# Minibinder replacements at the surface of a 2Fe-2S ferredoxin domain

The surface covered by this binder was a mostly helical patch of methionines, alanines and a phenylalanine, along with aspartates and a loop tyrosine. It belonged to a 2Fe-2S ferredoxin-type domain-containing protein from Pseudomonadota. The structures and outcomes below all came from computation, so experiments might tell a different story.

Target sequence: MLGCFLLIKVIFITDSDGKEFIVNCPSGKTLMEVAYKNNIPGIIAECGGACACATCHVIIDDDWIEHVELPNSMEDDMLDFAYDRQENSRLSCQIKLDERLNGLIVHIPPKQN

Starting binder sequence: SNYYYYELLNMLRALGVSPEIAAIAKIAYDRYVDMYISPDTSPDEERRIFDDMFAKFRRLILFMMELEQ

Backbone model:
Amino acid sequence: MLGCFLLIKVIFITDSDGKEFIVNCPSGKTLMEVAYKNNIPGIIAECGGACACATCHVIIDDDWIEHVELPNSMEDDMLDFAYDRQENSRLSCQIKLDERLNGLIVHIPPKQN
Amino acid sequence: SNYYYYELLNMLRALGVSPEIAAIAKIAYDRYVDMYISPDTSPDEERRIFDDMFAKFRRLILFMMELEQ
Repeated sequence: MLGCFLLIKVIFITDSDGKEFIVNCPSGKTLMEVAYKNNIPGIIAECGGACACATCHVIIDDDWIEHVELPNSMEDDMLDFAYDRQENSRLSCQIKLDERLNGLIVHIPPKQN
Repeated sequence: SNYYYYELLNMLRALGVSPEIAAIAKIAYDRYVDMYISPDTSPDEERRIFDDMFAKFRRLILFMMELEQ
């Protein structure tokens, strides 16, 4: 192996206005880290990824629900603290990106606070 | 009006949380109140809602404390 670095594409859609933000990022980052580094609006991440404040709330696009693991019990509890929680809600700090998620589409809800 | 907030503070003190965890817990408490408590919520329903919140909060706070270690 020549140390090749795998990039994946992630698409953020802000539900407030329908704008798309397309980001290419290295495998192994969390979705929250990618959103924050690229200044994606609507991801506040007040707790820095500790899964404790629900301000990194995203909604997995319907086409991608089966590709993303379900939240564990701790995340599931914390999602009750997220505004407008839905069945396909996740905390972006808990989604580790890899090549299986190349092309992932997530929606950013209009209210995080 | 502030009874449940004092209950939160007592729990945080009893668990010995860091100032950082206490700040996160207070933000989460305010969000929960904003989402689930209204002027129309009866006292019995309010107690039930907060009991559910505190059960989840205790687990989440203990988890955060373990991550700090």

The 69-residue minibinder used its second helix mainly against target Asp80 to Tyr83, and its third mainly against target Met74 to Phe81. Each candidate carried a binder replacement made on the running best, initially the starting design, and was compared with it.

## Arg31Tyr

Arg31Tyr was predicted to be damaging. From the binder's second helix, arginine had hydrogen-bonded to the backbone of target Ala54, Phe81 and Gln112 and rested against Tyr83. Tyrosine gave no reliable binding pose, perhaps because its hydroxyl could not replace the spread of donors on a guanidinium group.

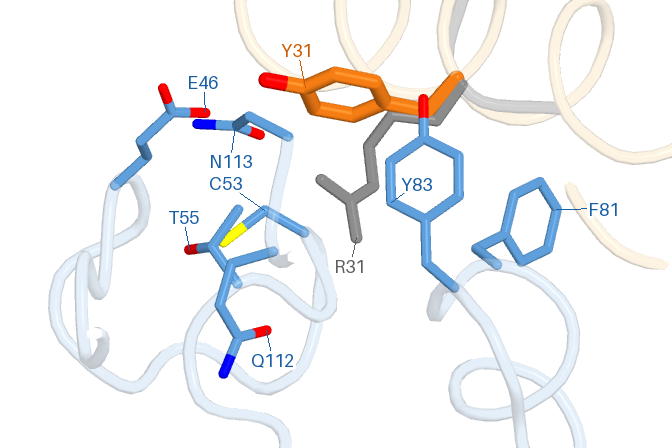
Arg31Tyr is laid onto the earlier pose, with the old side chain gray, the new one orange, and target residues including Phe81, Tyr83 and Gln112 blue. In every panel, a dashed line is a polar contact in that particular model; the text goes by what most predictions agree on, which may be fewer bonds.

## Arg31Val

The calculation also disfavored Arg31Val. The binder could not be placed with confidence, and a short hydrocarbon side chain offered no substitute for arginine's hydrogen bonds to the target backbone.

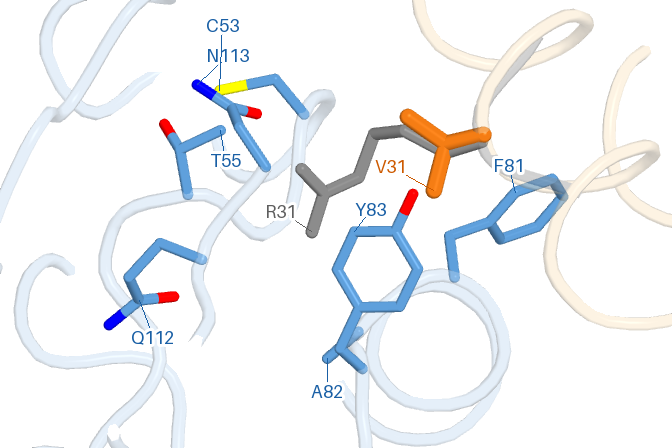
Arg31Val is overlaid on the earlier pose near target Phe81, Tyr83 and Gln112.

## Asp34Ile

The predicted effect of Asp34Ile was negative. This second-helix aspartate had both touched target Tyr83 and hydrogen-bonded to it. Isoleucine's side chain could not form that bond, which may explain why the pose became uncertain.

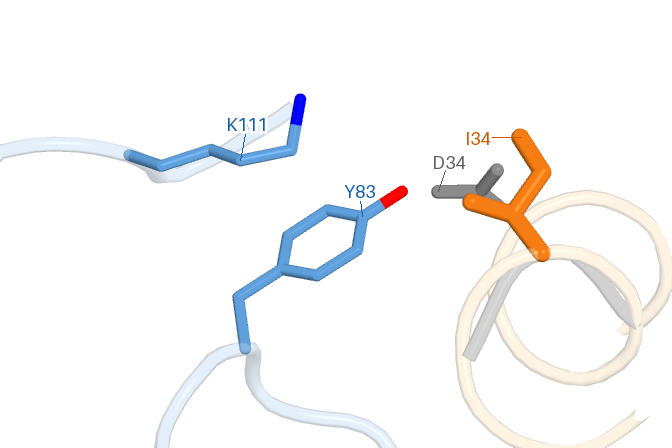
Asp34Ile is superimposed on the earlier pose beside target Tyr83 and Lys111.

## Arg59Tyr

Arg59Tyr, in the third helix, was predicted to weaken binding. Arginine had formed a salt bridge with target Asp77. Neutral tyrosine yielded no dependable pose, suggesting that the charge pairing mattered.

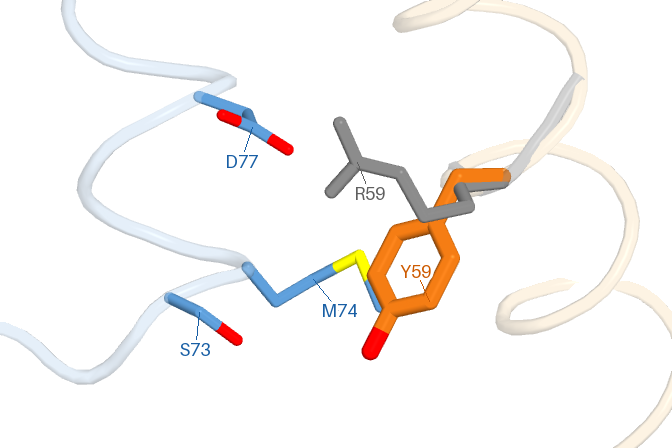
Arg59Tyr is laid onto the earlier pose near target Met74 and Asp77.

## Leu60Glu

The modelled interface deteriorated with Leu60Glu. Leucine had extended from the third helix against target Met74 and Met78. No convincing arrangement emerged for glutamate, whose charge would probably be costly to bury between methionines.

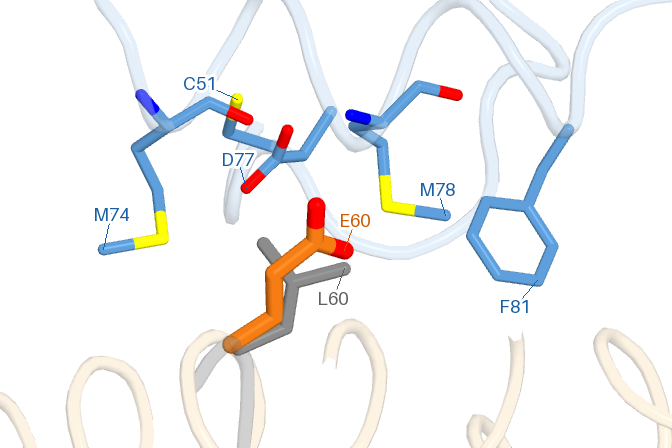
Leu60Glu is overlaid on the earlier pose beside target Met74, Asp77 and Met78.

## Met35Ile

Met35Ile was predicted to be advantageous and joined the running best. The second-helix methionine had touched target Phe81, Ala82 and Tyr83, whereas isoleucine kept only Tyr83, and binder Ala28 also lost contact with target Phe81. The contacts therefore did not explain the gain.

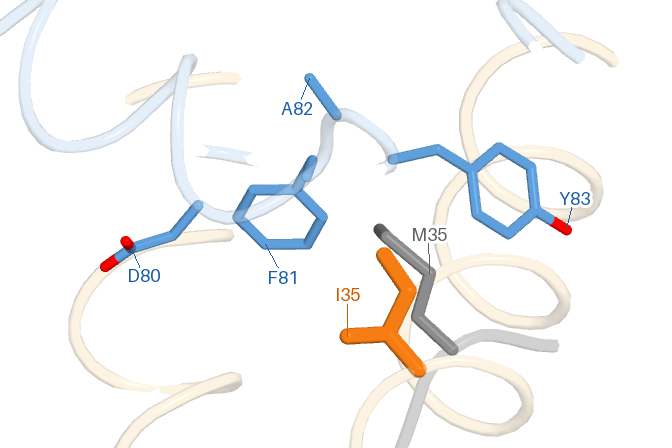
Met35Ile is shown with target Phe81, Ala82 and Tyr83.

## Tyr32Gln

The calculation strongly disfavored Tyr32Gln. Tyrosine, on the second helix, had lain against target Phe81, and glutamine left the binder without a trustworthy pose. A flexible polar amide was probably a poor substitute for a broad aromatic surface.

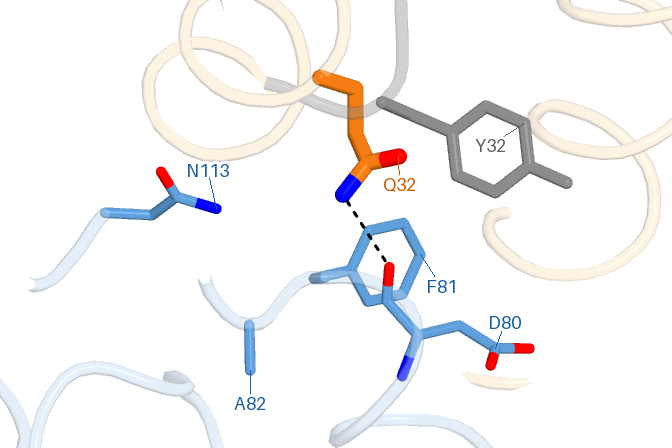
Tyr32Gln appears beside target Asp80 and Phe81.

## Phe57Leu

With Phe57Leu the modelled interface improved, and the replacement was carried forward. Leucine preserved this third-helix position's contact with target Phe81. Elsewhere, binder Ile24, Ala28 and Tyr32 gained contacts with target Cys53, Phe81 and Asp80, respectively. The smaller side chain may have let the neighboring helix settle closer.

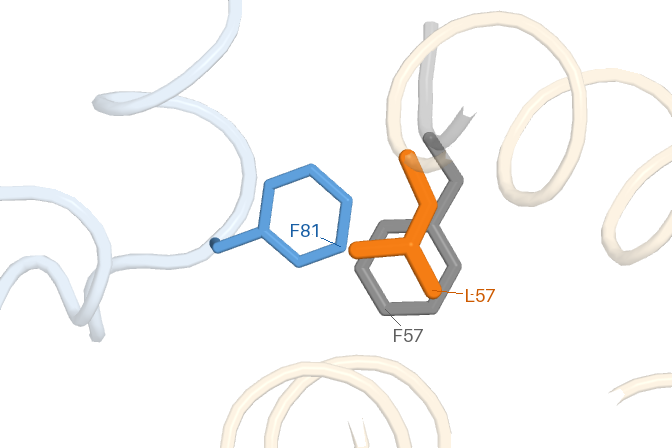
Phe57Leu is shown with target Phe81.

## Ile35Asn

Ile35Asn was predicted to be highly damaging. Asparagine traded isoleucine's contact with target Tyr83 for hydrogen bonds to the backbone of target Asp80 and Ala82. Binder Tyr36 and Leu60 gained contacts, but binder Arg31 lost backbone bonds to target Cys53 and Phe81, and binder Asp34 lost its bond to Tyr83. The new interactions apparently could not repay those losses.

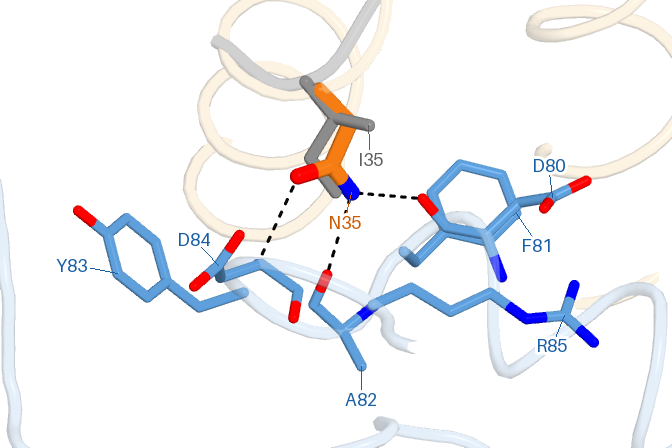
Ile35Asn is shown near target Asp80, Ala82 and Tyr83, with the old binder laid onto the new pose.

## Phe63Val

Phe63Val had a negative predicted effect. Both side chains reached target Met74 from the third helix, so the contacts offered no clear explanation. Valine may simply have covered less of the methionine.

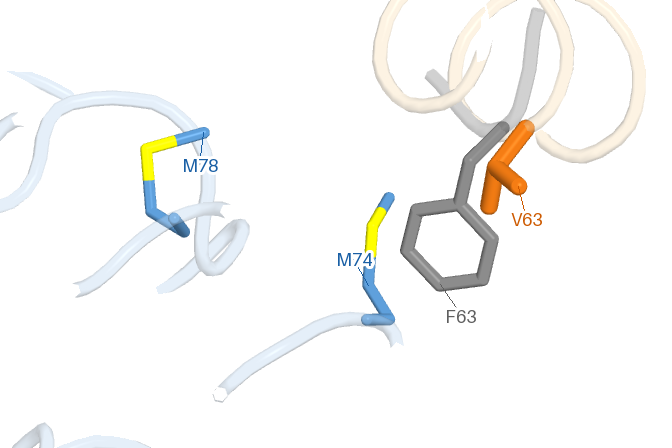
Phe63Val appears with target Met74 and Met78.

## Ala28Leu

Ala28Leu was predicted to strengthen binding, and this candidate became the running best. Alanine, on the second helix, had touched only target Phe81, while leucine also reached Met78. Better filling of this hydrophobic space plausibly outweighed the lost contact between binder Ile24 and target Cys53.

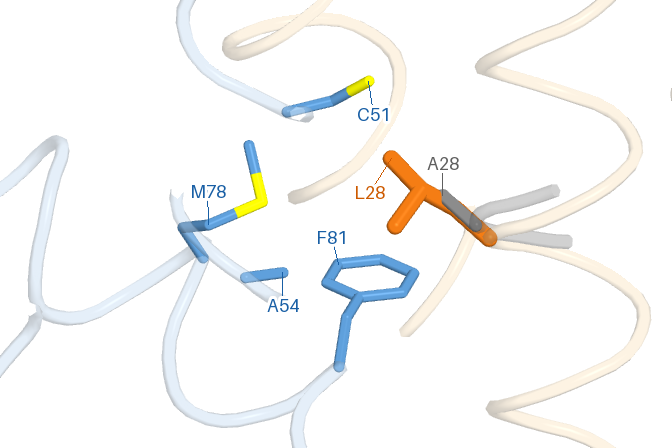
Ala28Leu is drawn with target Ala54, Met78 and Phe81.

## Arg31Ala

The modelled interface deteriorated sharply with Arg31Ala. In the running best, arginine hydrogen-bonded to the backbone of target Phe81 and leaned on Tyr83. Alanine only grazed those residues and target Asn113, consistent with a need for both reach and a donor.

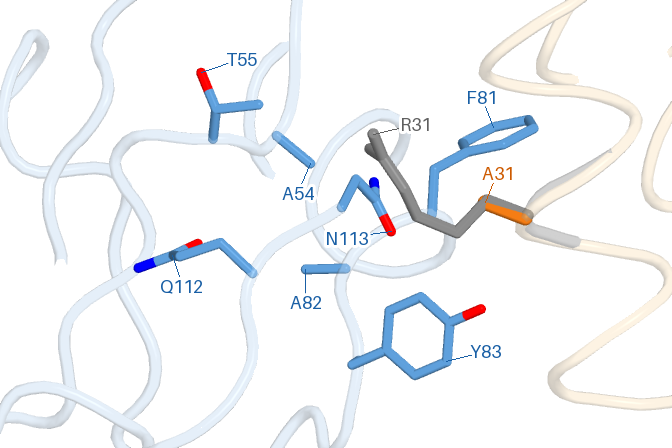
Arg31Ala is shown with target Phe81, Tyr83 and Asn113.

## Arg31Val on the updated binder

On this background, Arg31Val was predicted to weaken binding greatly. Valine made just glancing contact with target Phe81 and Asn113, retaining neither the backbone hydrogen bond nor the packing against target Tyr83.

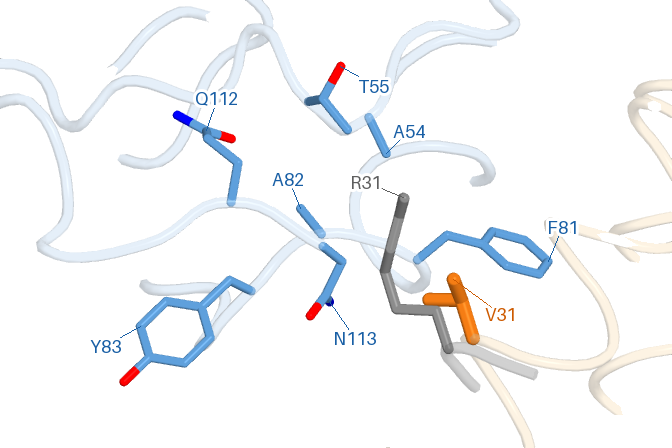
Arg31Val appears near target Phe81, Tyr83 and Asn113.

## Tyr32Glu

The predicted effect of Tyr32Glu was strongly negative. Tyrosine had by now covered target Asp80 as well as Phe81, and glutamate produced no credible pose. As with glutamine, losing the ring was a likely cause, possibly compounded by repulsion from Asp80.

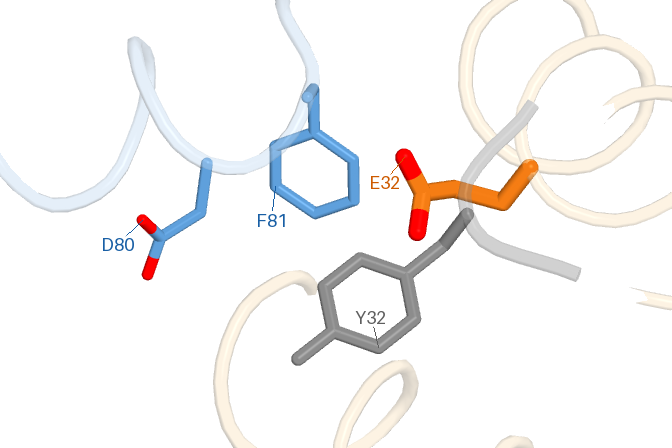
Tyr32Glu is drawn beside target Asp80 and Phe81.

## Phe63Met

Phe63Met was predicted to be tolerated, with essentially no change, and the running best kept phenylalanine. Methionine maintained the contact with target Met74. Together with the valine result, this suggested that hydrophobic reach mattered more here than aromaticity.

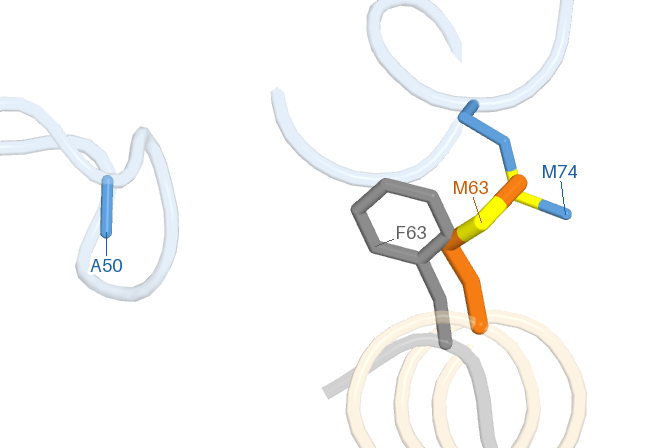
Phe63Met is shown with target Ala50 and Met74.

## Ile35Gln

Ile35Gln was heavily disfavored by the calculation. Glutamine still touched target Tyr83 and added hydrogen bonds to the backbone of target Ala82 and Asp84. However, binder Asp34 lost its hold on Tyr83, and binder Tyr36 lost its bond to the backbone of target Asp80. Like asparagine, it seemed to make polar contacts at its neighbors' expense.

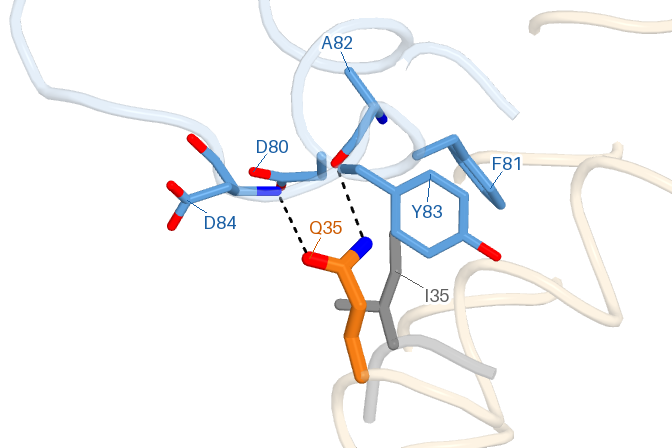
Ile35Gln appears with target Ala82, Tyr83 and Asp84.

## Leu28Ile

Leu28Ile was predicted to be severely damaging. Isoleucine kept target Phe81 but touched Cys53 instead of Met78. Binder Arg31 gained a backbone bond to target Gln112, yet binder Tyr32 and Lys56 stopped packing against target Asp80, and binder Leu57 lost Phe81. Branching nearer the backbone may have disturbed the fit, despite the identical side-chain mass.

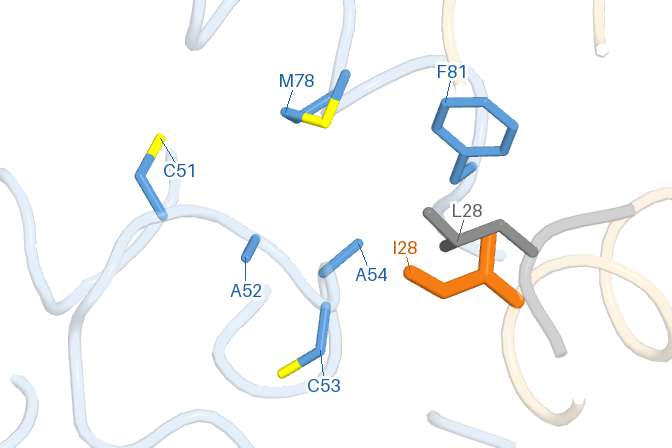
Leu28Ile is drawn with target Cys53, Met78 and Phe81.

## Arg31Ile

Arg31Ile had a large negative predicted effect. Isoleucine retained contact with target Tyr83 but lacked the hydrogen bond to the target Phe81 backbone. The pose shifted and binder Asp34 no longer packed against Tyr83, suggesting that hydrophobic contact alone could not anchor this spot.

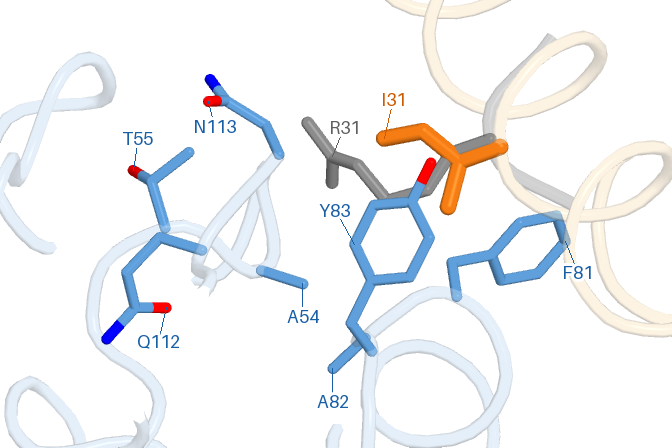
Arg31Ile is shown near target Phe81 and Tyr83.

## Arg31Tyr on the updated binder

The calculation again disfavored Arg31Tyr. The ring lay against target Thr55 and Asn113 in place of arginine's partners, Phe81 and Tyr83. Binder Ile35 picked up Phe81, but both it and binder Asp34 lost Tyr83, which probably added to the cost of the missing backbone bond.

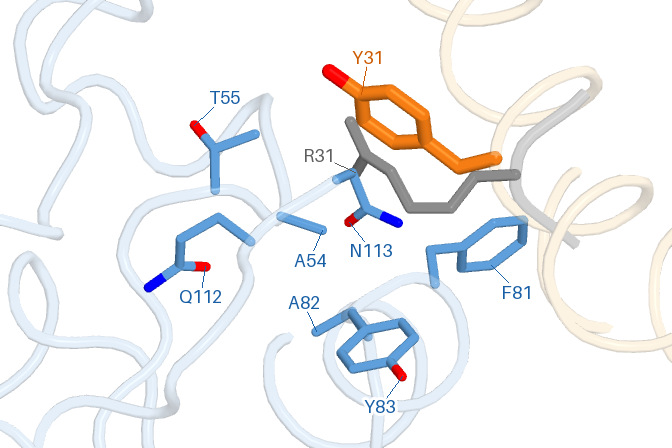
Arg31Tyr appears with target Thr55, Tyr83 and Asn113.

## Ala28Leu + Met35Ile + Phe57Leu

The best candidate overall combined Ala28Leu + Met35Ile + Phe57Leu. The calculation favored it far above the start and modelled its interface with confidence.

Final binder sequence: SNYYYYELLNMLRALGVSPEIAAIAKILYDRYVDIYISPDTSPDEERRIFDDMFAKLRRLILFMMELEQ

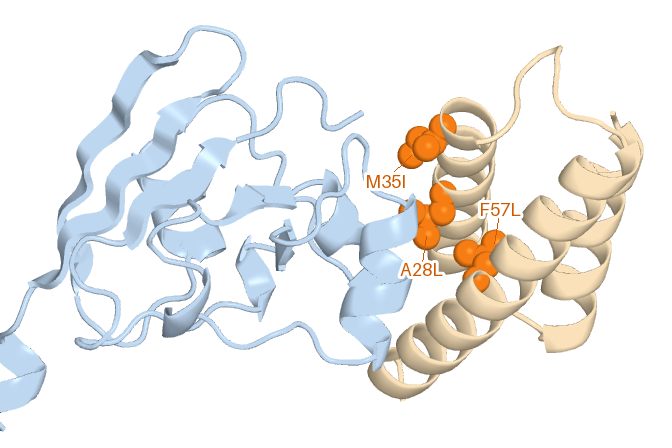
The final complex shows the target in pale blue and the binder in pale orange, with Ala28Leu + Met35Ile + Phe57Leu as orange spheres.

## What this target wants from a binder

The predictions favored a closely fitted hydrophobic cover over target Met74, Met78 and Phe81. Binder Leu28, Tyr32, Met53, Leu57 and Leu60 gathered around Phe81, with Leu28 and Leu60 also reaching Met78. Shape appeared important: leucine was preferred to alanine or isoleucine at binder position 28, and to phenylalanine at 57. Position 63 accepted phenylalanine or methionine, but fared worse with valine.

Around target Tyr83, the calculation preferred binder Arg31 as a long donor to the target backbone, Asp34 as a hydrogen-bond partner, and Ile35 as a nonpolar neighbor. Binder Arg59 and Lys56 paired with target Asp77 and Asp80, respectively, although only Arg59 of that pair was varied.

The predictions argued against replacing binder Arg31, Asp34 or Arg59 with the uncharged residues tried, putting glutamine or glutamate at 32, or placing glutamate at 60. They also disfavored amides at 35, where new hydrogen bonds came with the loss of existing ones.